Substitutions in a helical minibinder against a Methanoregulaceae protein

A tyrosine, offering both an aromatic ring and a hydrogen-bonding hydroxyl, marked the largely hydrophobic site on the target, the Metanogen output domain-containing protein from Methanoregulaceae. All structures were computed, and every statement about binding was a prediction drawn from a modeled interface, not a measurement.

Target sequence (possibly a single domain): MPPPHPVPDDMKWQIAARMVSALPLMYDLCFRGVVGDEYDRLEQQIWISMAEEAANVAESFSLPTGNAEELAETLDHVSTIFFGPEMRSERVRISPERSVLVMKRCPFEMPATMMRMEGEHLFHRCMAFSIAAVEAMNPDYTLRFVRSMCMGDGHCEMKVMKVDEAREMDRVR

Starting binder sequence: MLYLVLRIHRALRRVFEEWERNNPEAREEMDPFLDFMERWLQELVREDEEERRRGGGGRRRRRR

Predicted complex (target, then binder):
């Protein structure tokens, strides 16, 4: 029996990443009716658990997490590992202590559309993941969304900054 | 990469299992899918490891 044609490693990665992107949404579809009103709380815990796995991956590869610029780049790298190569940030800039990720493609767009998931629900999950991942990688830092495709913007824009600065900005708003 | 998918499934499963401790009647509705995903992902990981042993291992040893 001839061996099957091996699937290229990058295609295996893309398939696995699509599975990771879809898993929490499929569980939402299957289990929301069973759990009921508390599902949104469980879903938040699910995305925080995924963020902890992202931080573990970052640690396993010794990715840098010492400042906002490094955290933004590392978050982009581990998110790409998890959710696929089509997830790209176009810019990481500003300074070592304040960095911005701009994303123009969302790995959850297709699964969420196919499942008819509302953008606000997806945004809360994405926010929970992104904030928890940064804080798990370096508790002196956090993340805030400036723009979100899920909420109708043309792209996602996320700022990584020190926790103290984020609290100051939250207070002024 | 398939092993990462299995790890993520298990992390998510722990959240649902914590819920089930206080809602044991839900196990009949949730566990069949969780168990299926676990077995299916375990098999995919096993098949990938076997495929790499049989024919894939040498492809990464290009030296030039």
């Amino acid at each position: 029996m001839p061996p099957p044609h091996p699937v290229p490693d990058d295609m295996k990665w893309q398939i696995a990443a699509r599975m990771v992107s879809a898993l929490p949404l499929m569980y939402d579809l299957c289990f929301r009716g069973v759990v009921g009103d508390e599902y949104d709380r469980l879903e938040q815990q699910i995305w925080i658990s995924m963020a902890e796995e992202a931080a573990n991956v970052a640690e396993s590869f010794s990715l840098p997490t010492g400042n906002a610029e490094e955290l933004a780049e590392t978050l982009d790298h581990v998110s790409t590992i998890f959710f696929g190569p089509e997830m790209r940030s176009e810019r990481v800039r500003i300074s070592p202590e304040r960095s911005v990720l701009v994303m123009k493609r969302c790995p959850f767009e297709m699964p969420a559309t196919m499942m008819r998931m509302e953008g606000e629900h997806l945004f809360h999950r994405c926010m929970a993941f992104s904030i928890a991942a940064v804080e798990a990688m370096n508790p002196d830092y956090t993340l805030r969304f400036v723009r979100s495709m899920c909420m109708g913007d043309g792209h996602c824009e996320m700022k990584v900054m020190k926790v103290d600065e984020a609290r100051e900005m939250d207070r002024v708003r | 990469m398939l092993y990462l998918v299995l790890r993520i499934h298990r992390a998510l499963r722990r959240v649902f299992e914590e819920w089930e401790r206080n809602n044991p009647e839900a196990r009949e509705e949730m566990d069949p899918f969780l168990d299926f995903m676990e077995r299916w992902l375990q098999e995919l990981v096993r098949e990938d490891e076997e495929e790499r042993r049989r024919g894939g291992g040498g492809r990464r040893r290009r030296r030039r």

The 64-residue binder met the site with two helices. Its H9 hydrogen-bonded to that tyrosine, target Y27, while its L12, F16 and F33 lay against the same residue. All substitutions were in the binder, and each trial started from the best design so far.

Trial 1. L to F at position 34 was paired with R to E at position 60. L34 had touched target F31, whereas loop residue R60 had no lasting partner. The pair was predicted to weaken binding and was dropped. F34 reached target Y27 as well as F31, but binder L12 lost target P24. The ring may have disturbed nearby packing, although neither substitution was tested alone.

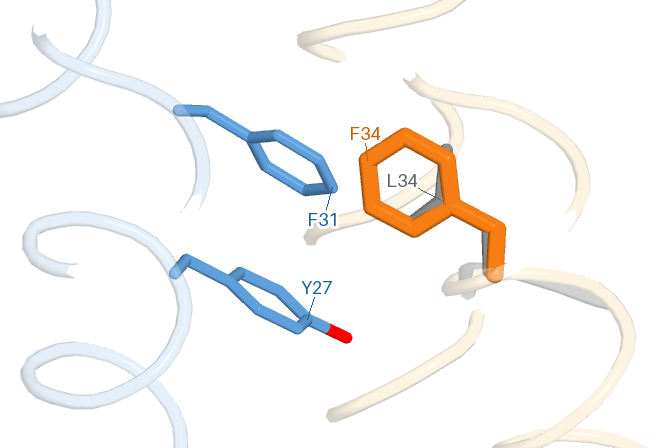
L to F at position 34, with the old side chain gray, the new one orange, and target Y27 and F31 blue. These views use one predicted model apiece and draw its polar contacts as dashes; some don't hold up in repeat predictions, and the text doesn't count them.

Trial 2. R to K at position 59 altered a loop residue with no stable hold on the target. Predicted affinity stayed about the same, and R59 was retained. The lysine also found no partner, consistent with a conservative change outside the interface.

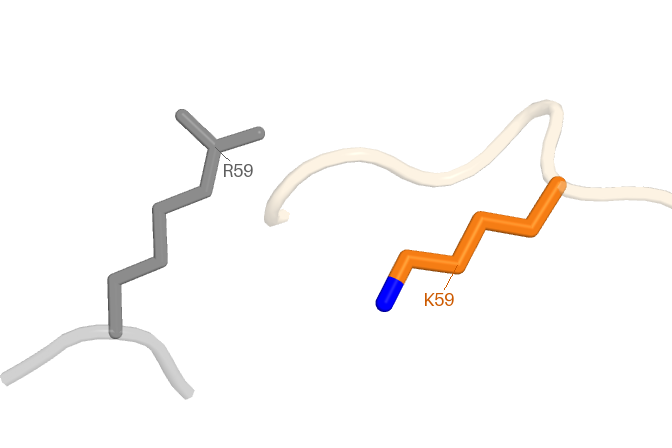
R to K at position 59, with the old binder overlaid on the new pose and no target residue nearby.

Trial 3. L to M at position 4 accompanied R to A at position 60. Only L4 had engaged the target, at F82. Binding was predicted to change little, and neither was kept. M4 still met target F82, suggesting that either hydrophobic chain could serve.

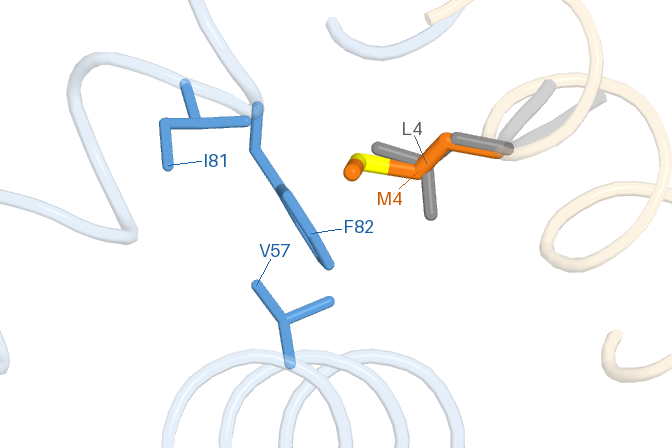
L to M at position 4, beside target V57, I81 and F82.

Trial 4. A to Y at position 11 enlarged a first-helix residue that had grazed target S49 and E53. Predicted affinity decreased, so A11 stayed. Y11 rested against both and hydrogen-bonded to E53, but binder M1 lost target A16 and A17, and binder I8 lost target F82. Accommodating the rigid ring may have shifted the helix.

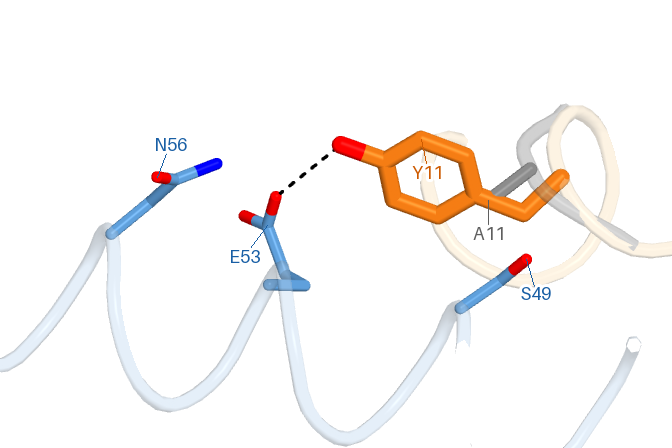
A to Y at position 11, beside target S49, E53 and N56.

Trial 5. M to W at position 30 replaced a second-helix residue nestled against target F31, V34 and V35. It was predicted to impair binding severely and was discarded. No reliable bound arrangement emerged; the indole was perhaps too bulky for a space that suited flexible methionine.

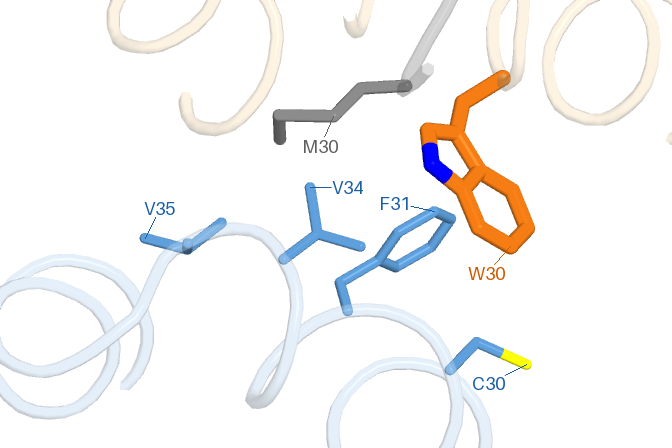
M to W at position 30, with target C30, F31, V34 and V35.

Trial 6. V to A at position 15 came with E to R at position 51. V15 had contacted target L42, Q45 and I46, and E51 had formed a salt bridge with target K12. Predicted affinity decreased sharply, and both were rejected. The binder could not be placed with confidence. Lost hydrophobic packing, repulsion from target K12, or both could have been responsible.

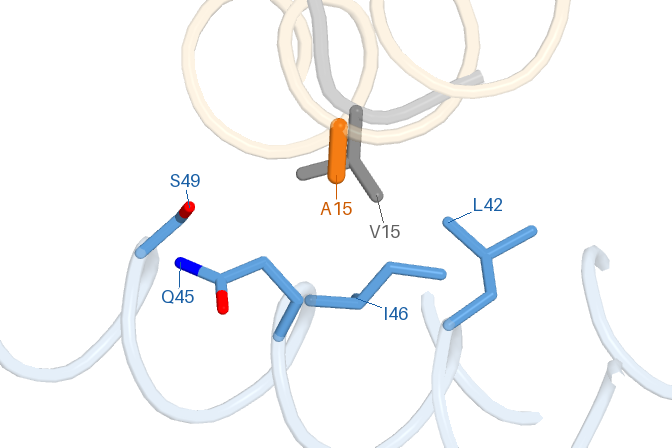
V to A at position 15, with target L42, Q45, I46 and S49.

Trial 7. A to K at position 11 lengthened the alanine lying near target S49 and E53. Predicted binding was essentially unchanged, and alanine remained. K11 touched target S49 and formed a salt bridge with E52, while binder L12 lost target P24. A flexible chain apparently fitted this polar patch more easily than tyrosine had, though without net benefit.

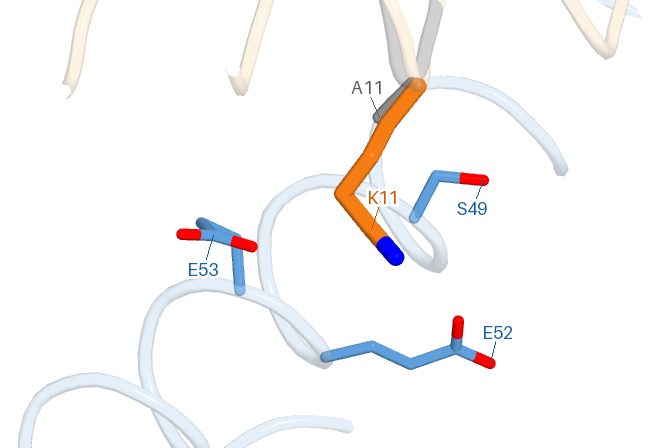
A to K at position 11, near target S49, E52 and E53.

Trial 8. W to R at position 19 was combined with W to F at position 40. W19 had covered target V35 and L42, and W40 had met target M19. The combination was predicted to weaken binding greatly and was set aside. No dependable complex was obtained. Placing a charge against hydrophobic residues was a plausible cause, but could not be separated from the change at position 40.

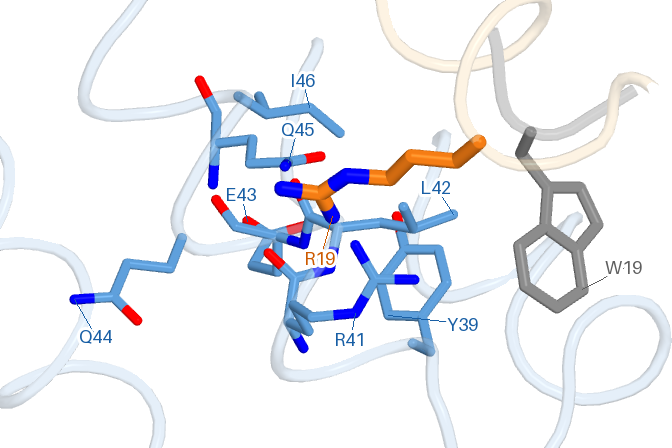
W to R at position 19, overlaid on the earlier design's pose, near target Y39, L42, Q45 and I46.

Trial 9. L to F at position 2 changed a residue at the start of the first helix that had only brushed target A16. This was predicted to improve binding and was carried forward. F2 lay across target I15, A16 and M19, and binder A11 and L44 gained target E53 and M19, respectively. Fuller coverage of this nonpolar patch probably outweighed binder M1's loss of target A16, A17 and I81.

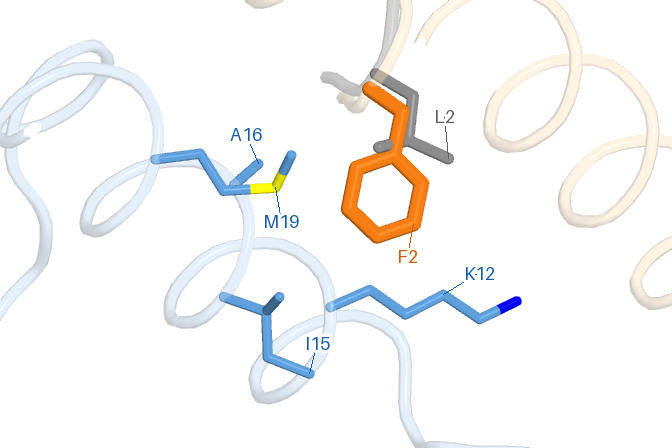
L to F at position 2, with target K12, I15, A16 and M19.

Trial 10. L to K at position 44 and E to A at position 51 replaced second-helix partners of target M19 and K12, respectively. Predicted affinity held roughly level, and neither was adopted. Neither new residue engaged the target steadily, but binder L41 now reached target M19, possibly compensating. The E51 salt bridge appeared dispensable in this setting.

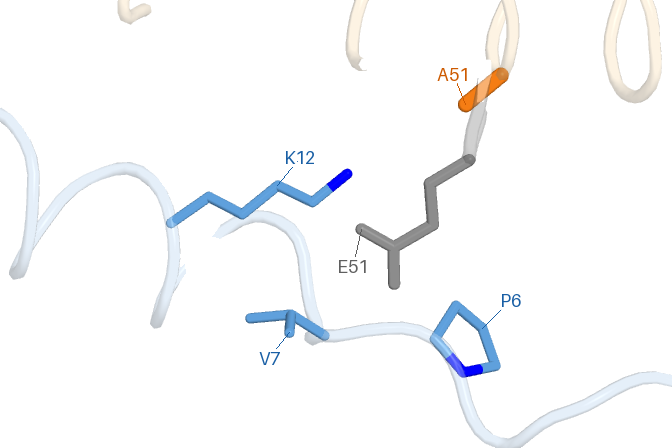
E to A at position 51, near target P6, V7 and K12.

Trial 11. V to P at position 5 was made with L to F at position 41. V5 had sat against target A16, M19 and V20, while L41 had skimmed M19. Together they were predicted to strengthen binding, and both entered the best design so far. P5 kept valine's partners, F41 contacted target M19 and L23, and binder L4 gained target V20 and I81. Proline is often tolerated near a helix's start, and the larger F41 may have filled a gap, but their contributions were not separated.

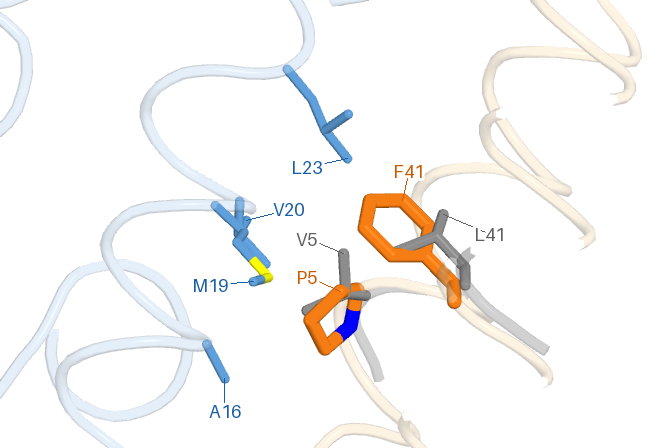
V to P at position 5 and L to F at position 41, with target A16, M19, V20 and L23.

Trial 12. M to W at position 30 was tried in the updated binder, where M30 still touched target F31, V34 and V35. Predicted affinity decreased steeply, and methionine stayed. The bound arrangement was again uncertain, suggesting that the intervening changes had made no room for tryptophan.

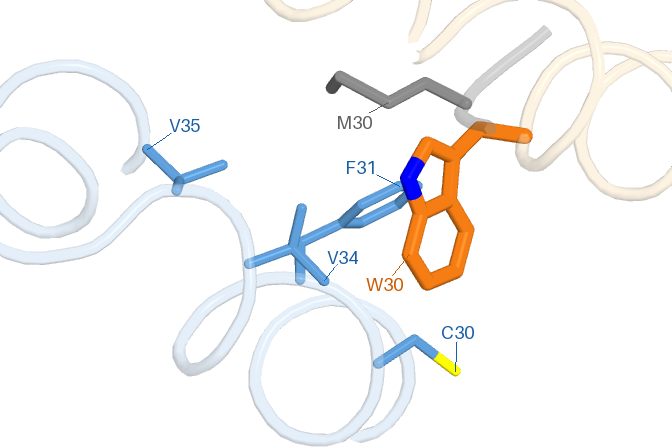
M to W at position 30, beside target C30, F31, V34 and V35.

Trial 13. G to R at position 57 added a charge at a loop position lacking any regular target partner. Little effect on binding was predicted, and glycine was retained. R57 likewise made no persistent contact, presumably lying too far from the site.

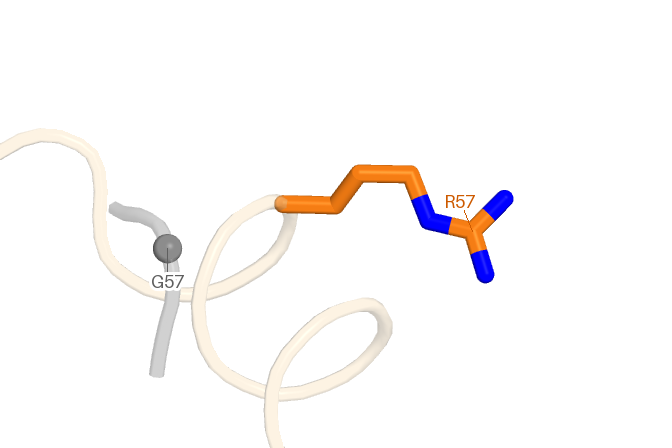
G to R at position 57, with the old binder overlaid on the new pose and no target residue nearby.

Trial 14. P to I at position 5 was coupled with E to W at position 51. P5 had touched target A16, M19 and V20; E51 had met target P6 and paired with K12. The substitutions were predicted to impair binding and were dropped. I5 lacked the contact with target A16, W51 touched target P4 and P6 without the salt bridge, and binder F2 lost target I15. Since that bridge had seemed expendable in trial 10, crowding by isoleucine was plausible, although tryptophan's bulk could also have mattered.

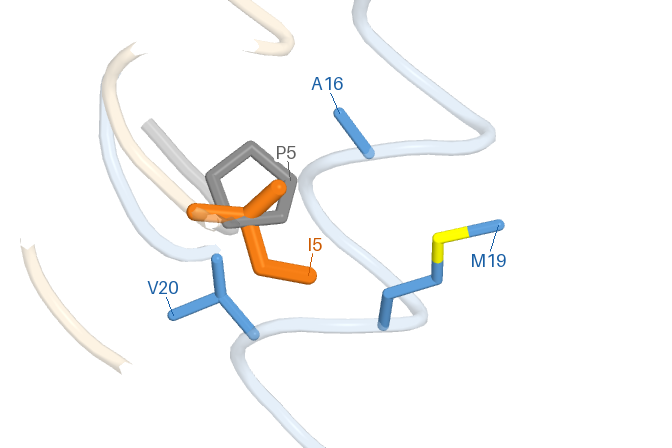
P to I at position 5, with target A16, M19 and V20.

Trial 15. L to I at position 12 moved the branch point of a first-helix side chain resting on target Y27, I46 and M50. Predicted affinity increased, and the substitution was kept. I12 contacted target L23, P24, Y27 and I46. Binder I8 took up target M50, binder M37 reached target Y27, and binder R14 formed a salt bridge with target E53. With size unchanged, a closer match in shape was the likely reason.

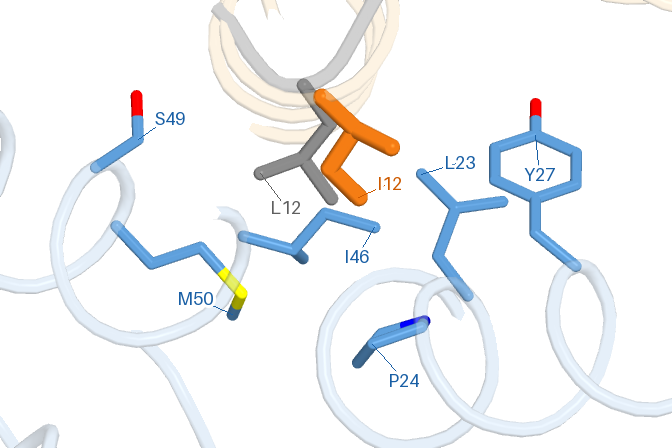
L to I at position 12, among target L23, P24, Y27, I46, S49 and M50.

Trial 16. I to D at position 12 was joined by E to D at position 29. I12 had lain among target L23, P24, Y27 and I46, and E29 against target V34. Binding was predicted to weaken drastically, so neither was retained. Modeling gave no trustworthy placement. Burying a carboxylate in hydrophobic surroundings was the likelier cause, though position 29 may have contributed.

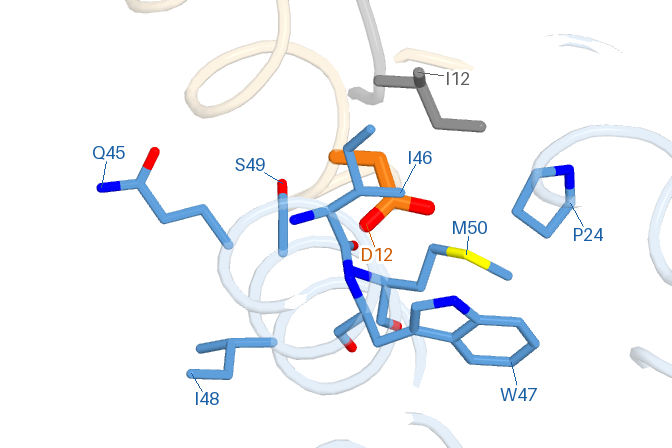
I to D at position 12, overlaid on the earlier design's pose, near target P24, I46, S49 and M50.

Trial 17. R to L at position 60 removed a loop charge that had no settled contact with the target. Predicted affinity scarcely moved, and arginine stayed. L60 was equally unengaged, so its hydrophobic surface probably had nothing to cover.

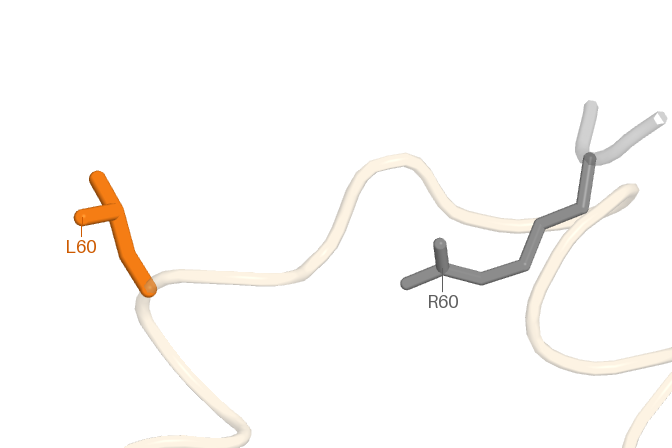
R to L at position 60, with the old binder overlaid on the new pose and no target residue nearby.

Trial 18. I to A at position 8 shortened a side chain touching target V20, M50, E53 and F82. Binding was predicted to remain similar, and I8 was kept. A8 reached only target V20, but binder I12 gained target M50, binder A11 met target S49, and binder R52 paired with target D9. These adjustments may have offset the loss.

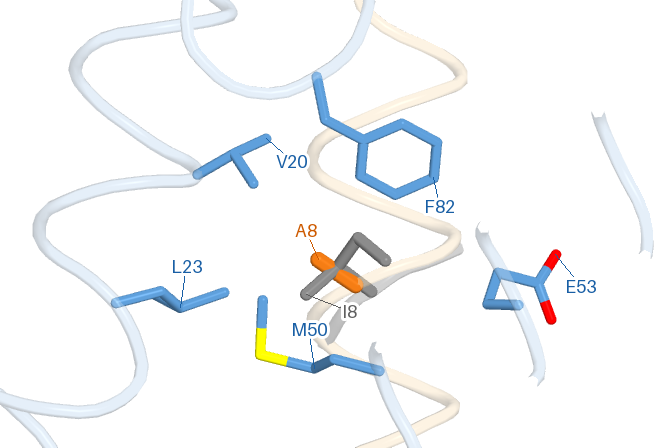
I to A at position 8, with target V20, L23, M50, E53 and F82.

The best design overall came from trial 15 and combined L to F at position 2, V to P at position 5, L to I at position 12 and L to F at position 41. Its interface was modeled with confidence, and its predicted affinity was far above that of the starting binder.

Final binder sequence: MFYLPLRIHRAIRRVFEEWERNNPEAREEMDPFLDFMERWFQELVREDEEERRRGGGGRRRRRR

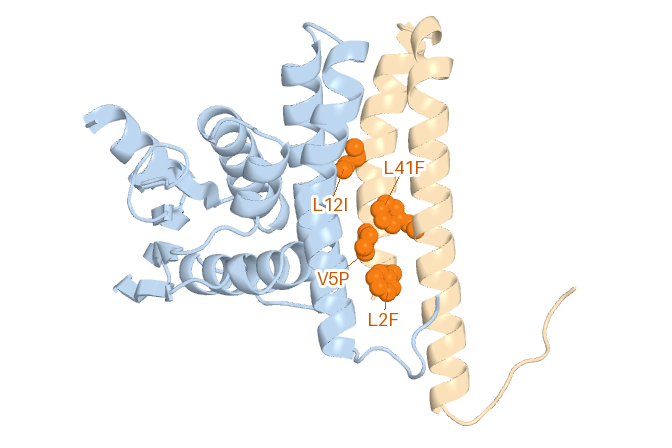
The final complex, with the target pale blue, the binder pale orange and side chains differing from the start as orange spheres.

For this target, the predictions favored closely fitted hydrophobic side chains: an aromatic ring at binder position 2 over target I15, A16 and M19, isoleucine at 12 beside target Y27, and proline at 5 together with phenylalanine at 41. Binder V15, F16, W19, M30 and F33 carried the nonpolar interface across target F31, V35, L42 and I46. Binder H9 hydrogen-bonded to target Y27, and binder R7 and R14 paired with target E53, although these were never varied. The predictions disfavored tyrosine at 11 and tryptophan at 30 and, from paired substitutions only, charge at 12 or 19 and alanine at 15. Positions 4 and 8 tolerated the alternatives tried, and the loop near the binder's C terminus offered no predicted gain.